Q: One lysine on this target meets both acidic side chains and the backbone of a nanobody's CDR3. The target is a putative tetratricopeptide-like helical domain of the signal recognition particle subunit SRP72, from Mesangiospermae.

Target sequence: MAPKPKPASSQPTPPPSVEDLFTTLNKHINASAFQNAVKLSDQILAISSSDEDAIRCKIVALIKDDRIDEALSAIRSSPKSLDDFGFLKAYCLYRQNKLDEALDALKG

Starting nanobody: EVQLVESGGGLVQPGRSLTLSCAASGFIFSLYTMGWYRQAPGKQRELVAAIQIVGTNYADSVKGRFTISRDNAKNSIYLQMNSLRPEDTALYYCAAQEFGESEEYWGQGTQVTVSS

Here is the predicted structure of the unmutated complex.
Amino acid sequence: MAPKPKPASSQPTPPPSVEDLFTTLNKHINASAFQNAVKLSDQILAISSSDEDAIRCKIVALIKDDRIDEALSAIRSSPKSLDDFGFLKAYCLYRQNKLDEALDALKG
Amino acid sequence: EVQLVESGGGLVQPGRSLTLSCAASGFIFSLYTMGWYRQAPGKQRELVAAIQIVGTNYADSVKGRFTISRDNAKNSIYLQMNSLRPEDTALYYCAAQEFGESEEYWGQGTQVTVSS
């Protein structure tokens, strides 16, 4: 088995496709690189603002990066209401010690 | 308390299909990677399929035959197993791991036996 040479750093590459961005995003989440995961999610959302997977990834990465206020803001301002928003919102409110509001979020 | 409950295993003939289900409770489903593992007698436990928020991953031996899916509203994952072979015979486990955490949760397993 012969190794292939790595690409030279001096040659420009085309901008990554949305598929490439998701591949990198998934790698960041799995490696617990949540700050990078938020950045990648924002890149995807700049291309497709209503992408459900990117919306969910951003919220989860914000939660795991301990940016609970930002995660709540992302839920509340999301262009789409996703099927697990009630759970995600309730978790964020719980993390803020807002237990009554967290319970209300689960009733949705 | 985290609980994972597998169902849907059984005895099937080669070439047939089977769908496994795993119902999860006690955690926020979207914060976890979920997957199916299997262990045949005398072999180490091996990954069959995993599913995250985005993306799936399959063992080479099951690509094109098995499909993992998730239903976040029901806190469940599924494994659709097509074109089953005798070498797919194993105890199949559902597993979960929260992103950024090292602790893994496992179900009790459901037996799949592929035999004439």
């Amino acid at each position: 088995m012969a190794p292939k040479p790595k690409p030279a750093s001096s040659q420009p590459t085309p901008p990554p496709s949305v598929e490439d961005l998701f591949t990198t995003l998934n790698k960041h989440i799995n490696a617990s690189a949540f700050q990078n995961a938020v950045k990648l999610s924002d890149q995807i959302l700049a291309i497709s603002s209503s992408d459900e997977d990117a919306i969910r990834c951003k919220i989860v990465a914000l939660i795991k990066d301990d940016r609970i206020d930002e995660a709540l803001s992302a839920i509340r301002s999301s262009p789409k209401s996703l099927d697990d928003f009630g759970f995600l919102k309730a978790y964020c409110l719980y993390r803020q010690n807002k237990l009554d509001e967290a319970l209300d979020a689960l009733k949705g | 308390e985290v609980q994972l409950v597998e169902s849907g295993g059984g005895l099937v003939q080669p070439g047939r299909s089977l769908t496994l289900s795993c119902a999860a409770s006690g955690f926020i489903f979207s914060l976890y990677t979920m997957g199916w593992y299997r262990q045949a007698p005398g072999k180490q436990r091996e990954l069959v399929a995993a599913i995250q928020i985005v993306g799936t991953n399959y063992a080479d031996s099951v690509k094109g035959r098995f499909t993992i899916s998730r239903d976040n509203a029901k806190n469940s994952i599924y494994l659709q197993m097509n074109s089953l072979r005798p070498e797919d015979t194993a105890l199949y486990y559902c597993a979960a791991q929260e992103f950024g955490e090292s602790e893994e949760y496992w179900g009790q397993g459901t037996q799949v036996t592929v035999s004439s």

With each chain numbered sequentially, not by an antibody scheme, how do they meet?

A: All structures and outcomes here are computed predictions, and none is a measurement. That lysine is target K64, reached by binder E98, E101 and the backbone of F99. Binder L31, I53 and F99 surround target V60 on a largely nonpolar helical surface. Each design modifies the template, meaning the best design so far.

Q: What comes of I to L at position 53 with F to Y at position 99?

A: In CDR2, I53 rests against target R56, C57 and V60, while the F99 ring meets target I29, F34 and V60. The design is predicted to bind better and becomes the template. L53 keeps the same neighbors, and Y99 keeps all but V60. The contacts do not explain the gain, and neither substitution can take sole credit.

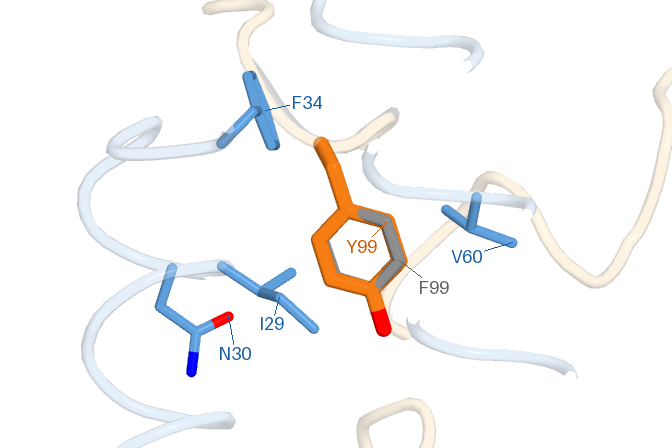
F to Y at position 99, with the old side chain gray, the new one orange, and target I29, N30, F34 and V60 blue. Only one of the repeated predictions is pictured each time, with dashes for its possible hydrogen bonds; the text follows the consensus of the predictions, so the two can differ.

Q: And G to A at position 55?

A: This CDR2 glycine has no lasting target contact. The substitution is expected to help and is kept. A55 grazes target N26, and binder Q52 gains a hydrogen bond to target N30. Alanine may steady the loop by restricting its backbone.

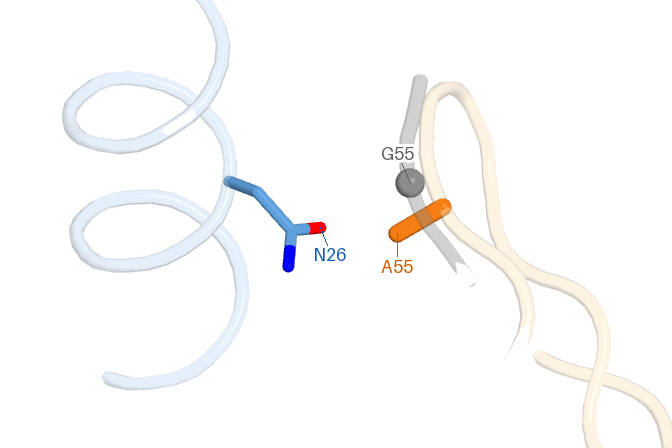
G to A at position 55, beside target N26.

Q: What about Q to L at position 52 with Y to F at position 99?

A: Q52 in CDR2 hydrogen-bonds to target N30, and the Y99 ring lies against target I29 and F34. The calculation strongly disfavors the pair, so the template stays. No reliable pose emerges. Both substitutions remove hydrogen-bonding groups, which may matter, but their effects cannot be separated.

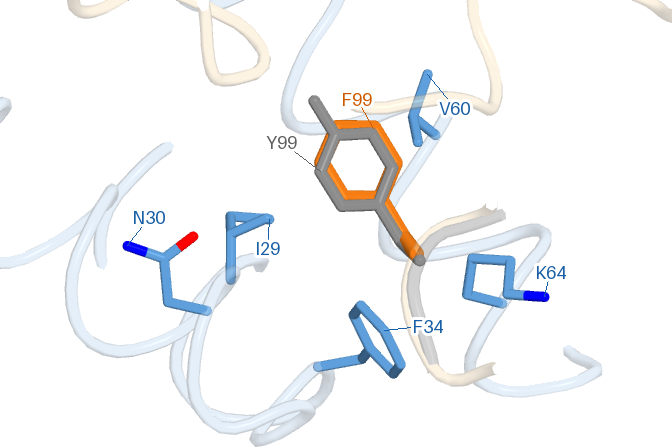
Y to F at position 99, with target I29, N30, F34, V60 and K64.

Q: How does Y to R at position 99 fare?

A: Y99 touches target I29 and F34, and its backbone bonds to K64. Arginine is predicted to bind worse and is dropped. It only brushes K64, the pose shifts, and the binder loses its Q52 bond to target N30 and its E101 salt bridge. A positive side chain probably suits this nonpolar patch beside a lysine poorly.

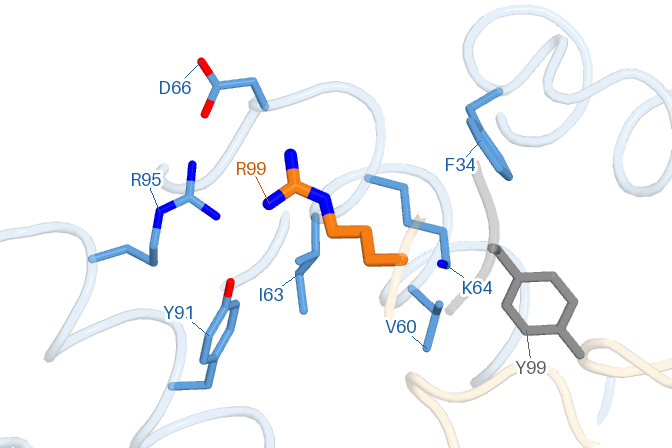
Y to R at position 99, with target residues including F34, V60 and K64.

Q: What happens with L to V at position 31?

A: L31 in CDR1 nestles among target V60, I63 and Y91. The substitution is expected to hurt greatly, and leucine stays. Valine reaches only V60, so it appears too short to fill this hydrophobic spot.

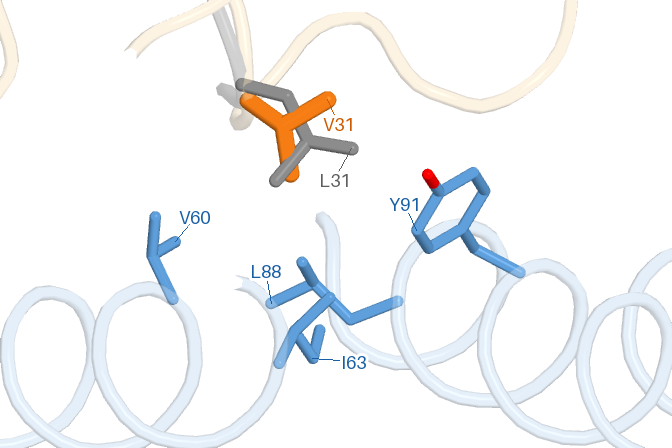
L to V at position 31, with target V60, I63, L88 and Y91.

Q: And S to E at position 30 with S to D at position 102?

A: S30 in CDR1 hydrogen-bonds to target D84, while S102 in CDR3 has no steady partner. The calculation favors this design, and both substitutions carry forward. E30 forms a salt bridge with target R56, though it lies near the like-charged D83. Binder E30 and L31 now touch target L88, and binder I28 leaves target F87. D102 still has no partner. The salt bridge is a plausible cause, but it is not tested alone.

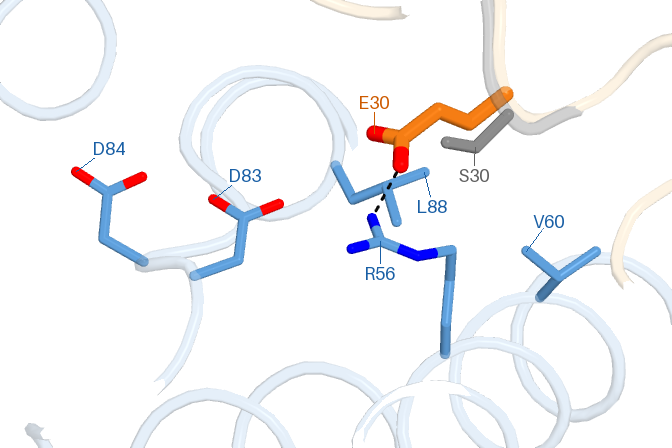
S to E at position 30, with target R56, D83, D84 and L88.

Q: What does L to E at position 53 do?

A: L53 lies against target R56, C57 and V60. The design is predicted to bind far worse and is set aside, with no dependable pose. Despite the nearby arginine, burying a carboxylate against C57 and V60 is probably costly.

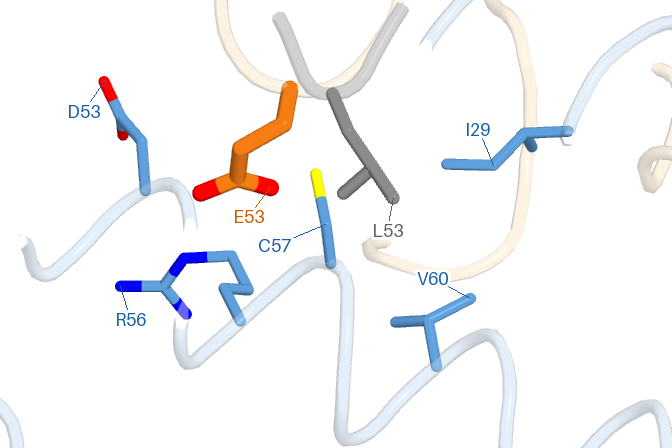
L to E at position 53, laid onto the earlier design's pose, with target D53, R56, C57 and V60.

Q: And L to F at position 53?

A: The leucine again starts against target R56, C57 and V60. Phenylalanine is disfavored by the calculation, so L53 remains. The ring trades R56 for target I29, and binder V54 loses target N26 and C57. Its bulk may push that neighbor off the surface.

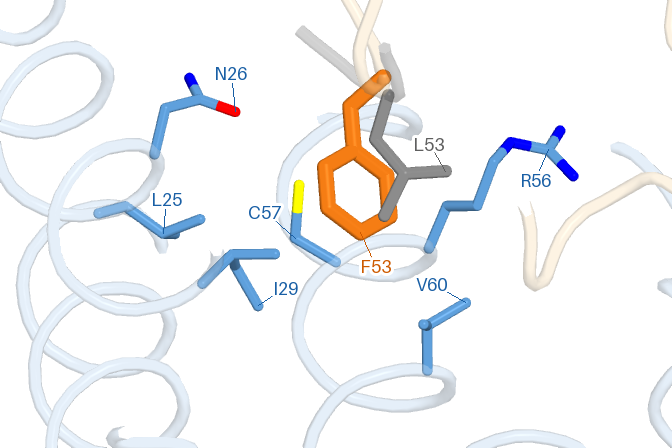
L to F at position 53, with target N26, I29, R56, C57 and V60.

Q: How about L to E at position 31?

A: L31 now touches target V60, I63, L88 and Y91. Glutamate is expected to hurt badly and is not kept. The pose is too uncertain to read, but a charge would likely shed water here with little compensation.

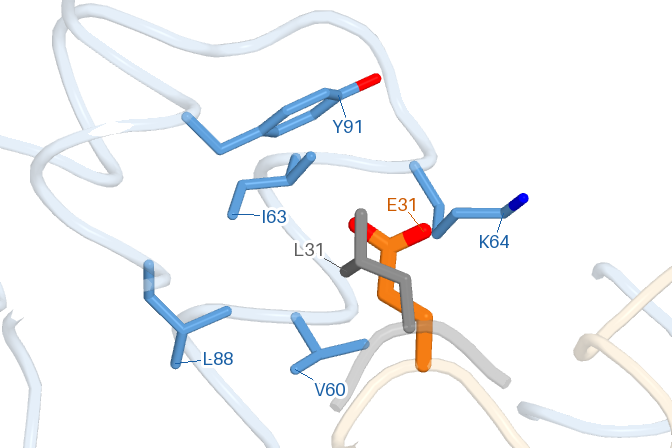
L to E at position 31, with target V60, I63, K64, L88 and Y91.

Q: What of E to D at position 30?

A: E30 pairs with target R56 and touches L88. The design is predicted to bind about as well, and the template stands. D30 keeps both partners and avoids target D83, while binder L31 loses target I63. Either acid seems able to serve the arginine.

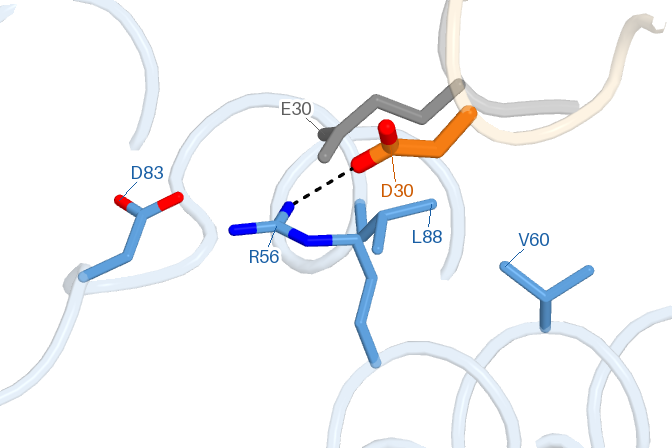
E to D at position 30, with target R56, V60, D83 and L88.

Q: What follows from Y to F at position 99 with E to D at position 101?

A: The Y99 ring meets target I29 and F34, and E101 forms a salt bridge with target K64. The pair is strongly disfavored and discarded. F99 keeps the tyrosine's contacts and adds target V60, but D101 has no steady contact. The shorter acid, the missing hydroxyl or both could be responsible.

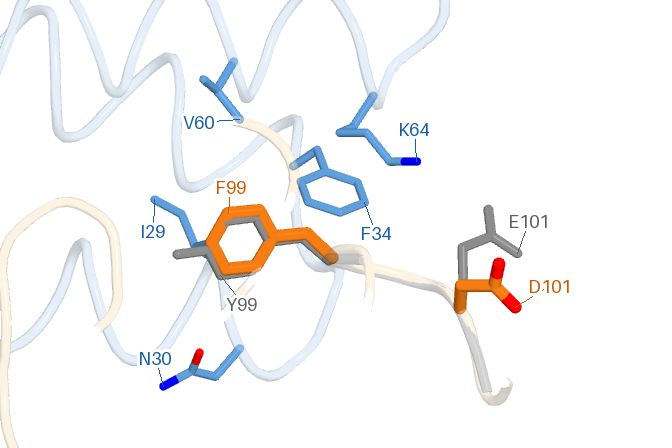
Y to F at position 99 and E to D at position 101, with target I29, F34, V60 and K64.

Q: And F to I at position 29 of the binder?

A: This CDR1 phenylalanine makes no lasting contact with the target. The design is predicted to bind better and becomes the template. The isoleucine makes none either, but binder I28 regains target F87. The effect is probably indirect, through the way the loop sits.

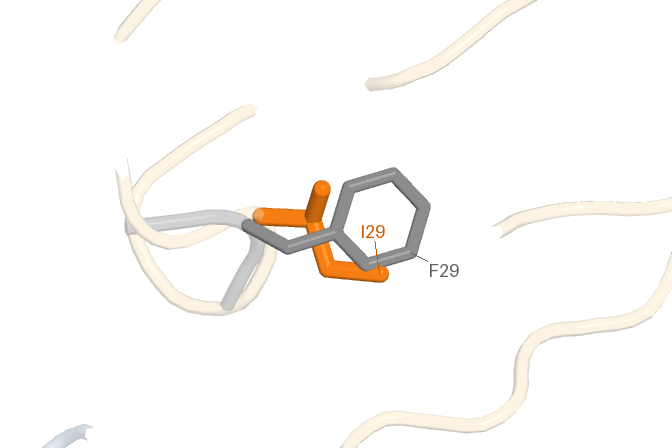
F to I at binder position 29, with no target residue close enough to draw.

Q: What about L to P at position 53 with D to S at position 102?

A: L53 covers target R56, C57 and V60, whereas D102 has no steady partner. Together the substitutions are expected to hurt, and neither is kept. P53 retains only C57, and S102 stays unengaged. Lost nonpolar contact is a likely reason, though position 102 may contribute.

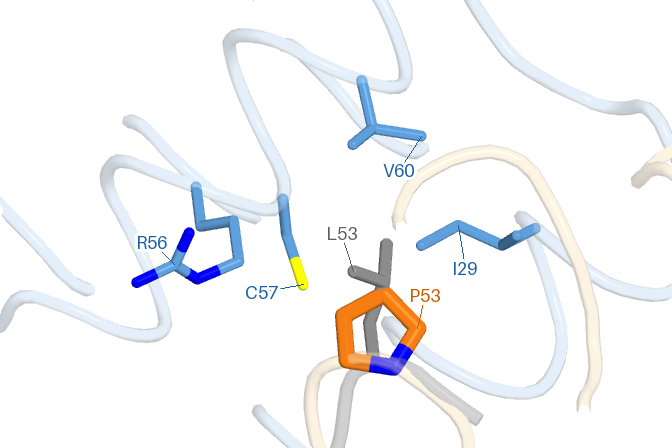
L to P at position 53, with target I29, R56, C57 and V60.

Q: How does Q to H at position 52 fare alongside E to D at position 101?

A: Q52 hydrogen-bonds to target N26 and N30, and E101 pairs with target K64. This design is predicted to bind far worse, leaving the template unchanged. H52 merely skims the asparagines, and D101 loses the salt bridge. Histidine may fit the amides less well than glutamine, but either substitution could carry the penalty.

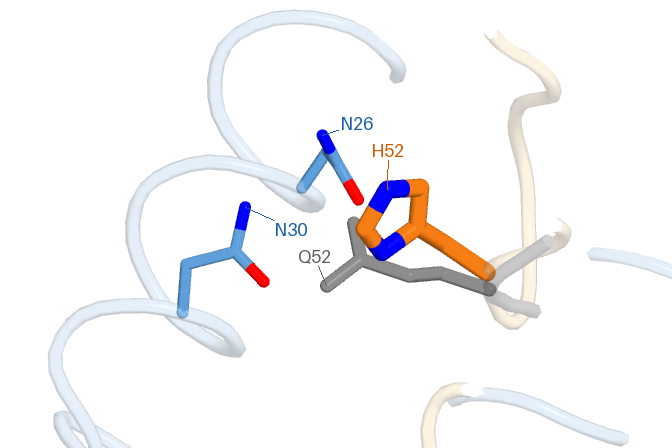
Q to H at position 52, with target N26 and N30.

Q: And Y to W at position 99?

A: In this template, Y99 touches target I29, F34 and V60, with its backbone bonded to K64. The calculation strongly disfavors tryptophan, so tyrosine stays. W99 touches all those residues but loses the backbone bond, and binder L53 and V54 lose target R56 and N26, respectively. The larger ring may disturb the seating of both loops.

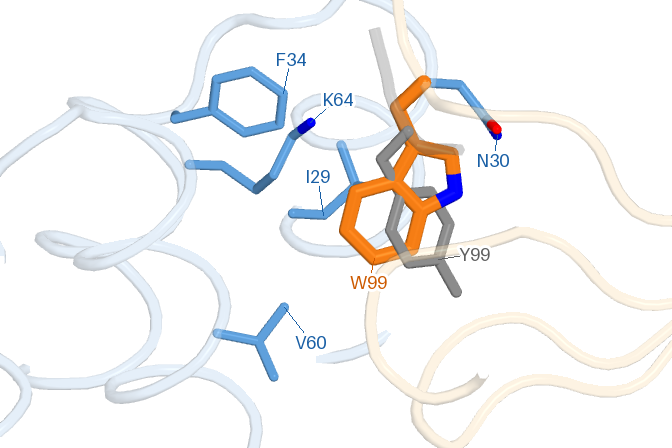
Y to W at position 99, with target I29, F34, V60 and K64.

Q: What does E to N at position 101 do?

A: E101 makes a salt bridge with target K64. The substitution is expected to make little difference, and the template is retained. N101 only grazes the lysine, so that bridge appears dispensable, perhaps because binder E98 also pairs with K64. Its loss alone therefore may not explain the designs carrying D101.

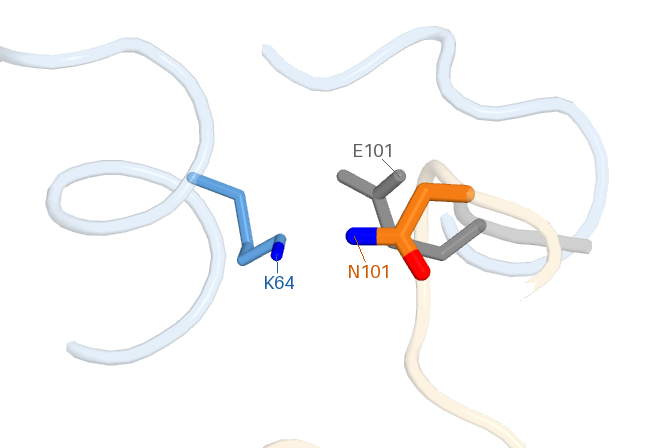
E to N at position 101, beside target K64.

Q: What about I to M at position 28 with E to Y at position 30?

A: Binder I28 leans on target F87 and Y91, while E30 pairs with target R56 and touches L88. The design is predicted to bind far worse and is dropped. M28 adds target L88, and Y30 hydrogen-bonds to target R56 and D84. However, the salt bridge goes, binder L31 loses L88 and binder L53 loses R56. The new side chains may displace more useful contacts, though neither can be singled out.

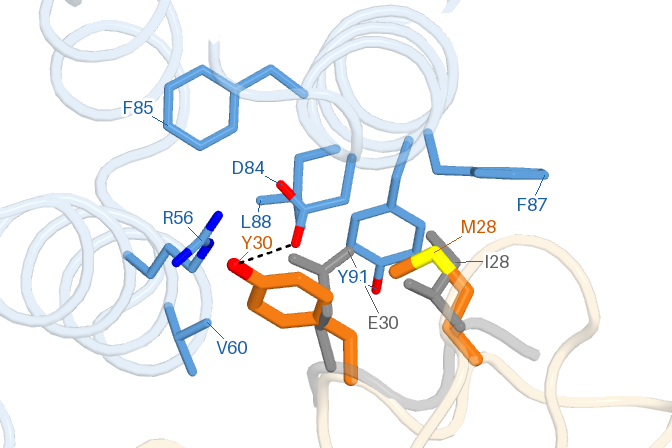
I to M at position 28 and E to Y at position 30, with target R56, D84, F87, L88 and Y91.

Q: And Y to R at position 99 on the current template?

A: Y99 sits against target I29, F34 and V60 and bonds to K64 through its backbone. Arginine is expected to hurt greatly and is not adopted. It turns to target N30, bonding to its backbone, while binder L31 loses target Y91 and E101 loses its salt bridge. Leaving the nonpolar patch uncovered again seems the likely cost.

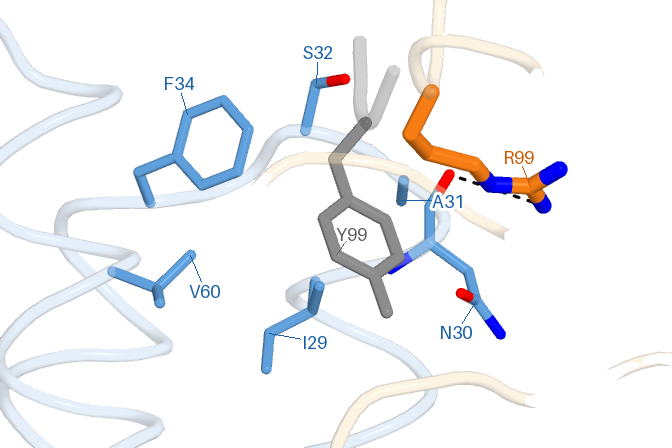
Y to R at position 99, with target I29, N30, F34 and V60.

Q: Which design comes out best overall?

A: It is the template carrying F to I at position 29, S to E at 30, I to L at 53, G to A at 55, F to Y at 99 and S to D at 102. It is predicted to bind far better than the start, with a confidently modelled interface.

Final nanobody: EVQLVESGGGLVQPGRSLTLSCAASGFIIELYTMGWYRQAPGKQRELVAAIQLVATNYADSVKGRFTISRDNAKNSIYLQMNSLRPEDTALYYCAAQEYGEDEEYWGQGTQVTVSS

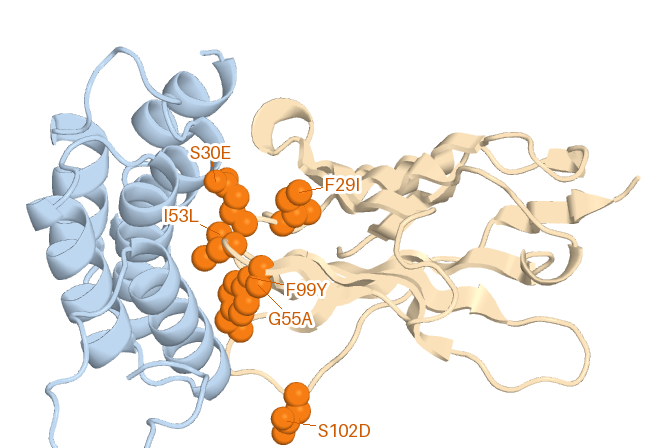
The whole final complex, with the target pale blue, the binder pale orange and side chains that differ from the start as orange spheres.

Q: So what does this target want from a binder?

A: The predictions favor closely fitted hydrophobic side chains around target V60: leucine at binder positions 31 and 53, and tyrosine at 99 with its backbone bonded to target K64. Binder I28 and V54 extend that surface. Around it, they favor an acid at position 30 facing target R56, and glutamine at 52 facing target N26 and N30, although Q52 is never varied alone. Binder E98 and E101 pair with K64, with asparagine tolerated at 101. Binder I29 and A55 are expected to help, probably by shaping their loops.

The calculation disfavors glutamate at 31 or 53, valine at 31, phenylalanine at 53, and arginine or tryptophan at 99. Proline at 53, tyrosine at 30 and aspartate at 101 also warrant caution, though each appears only alongside another substitution.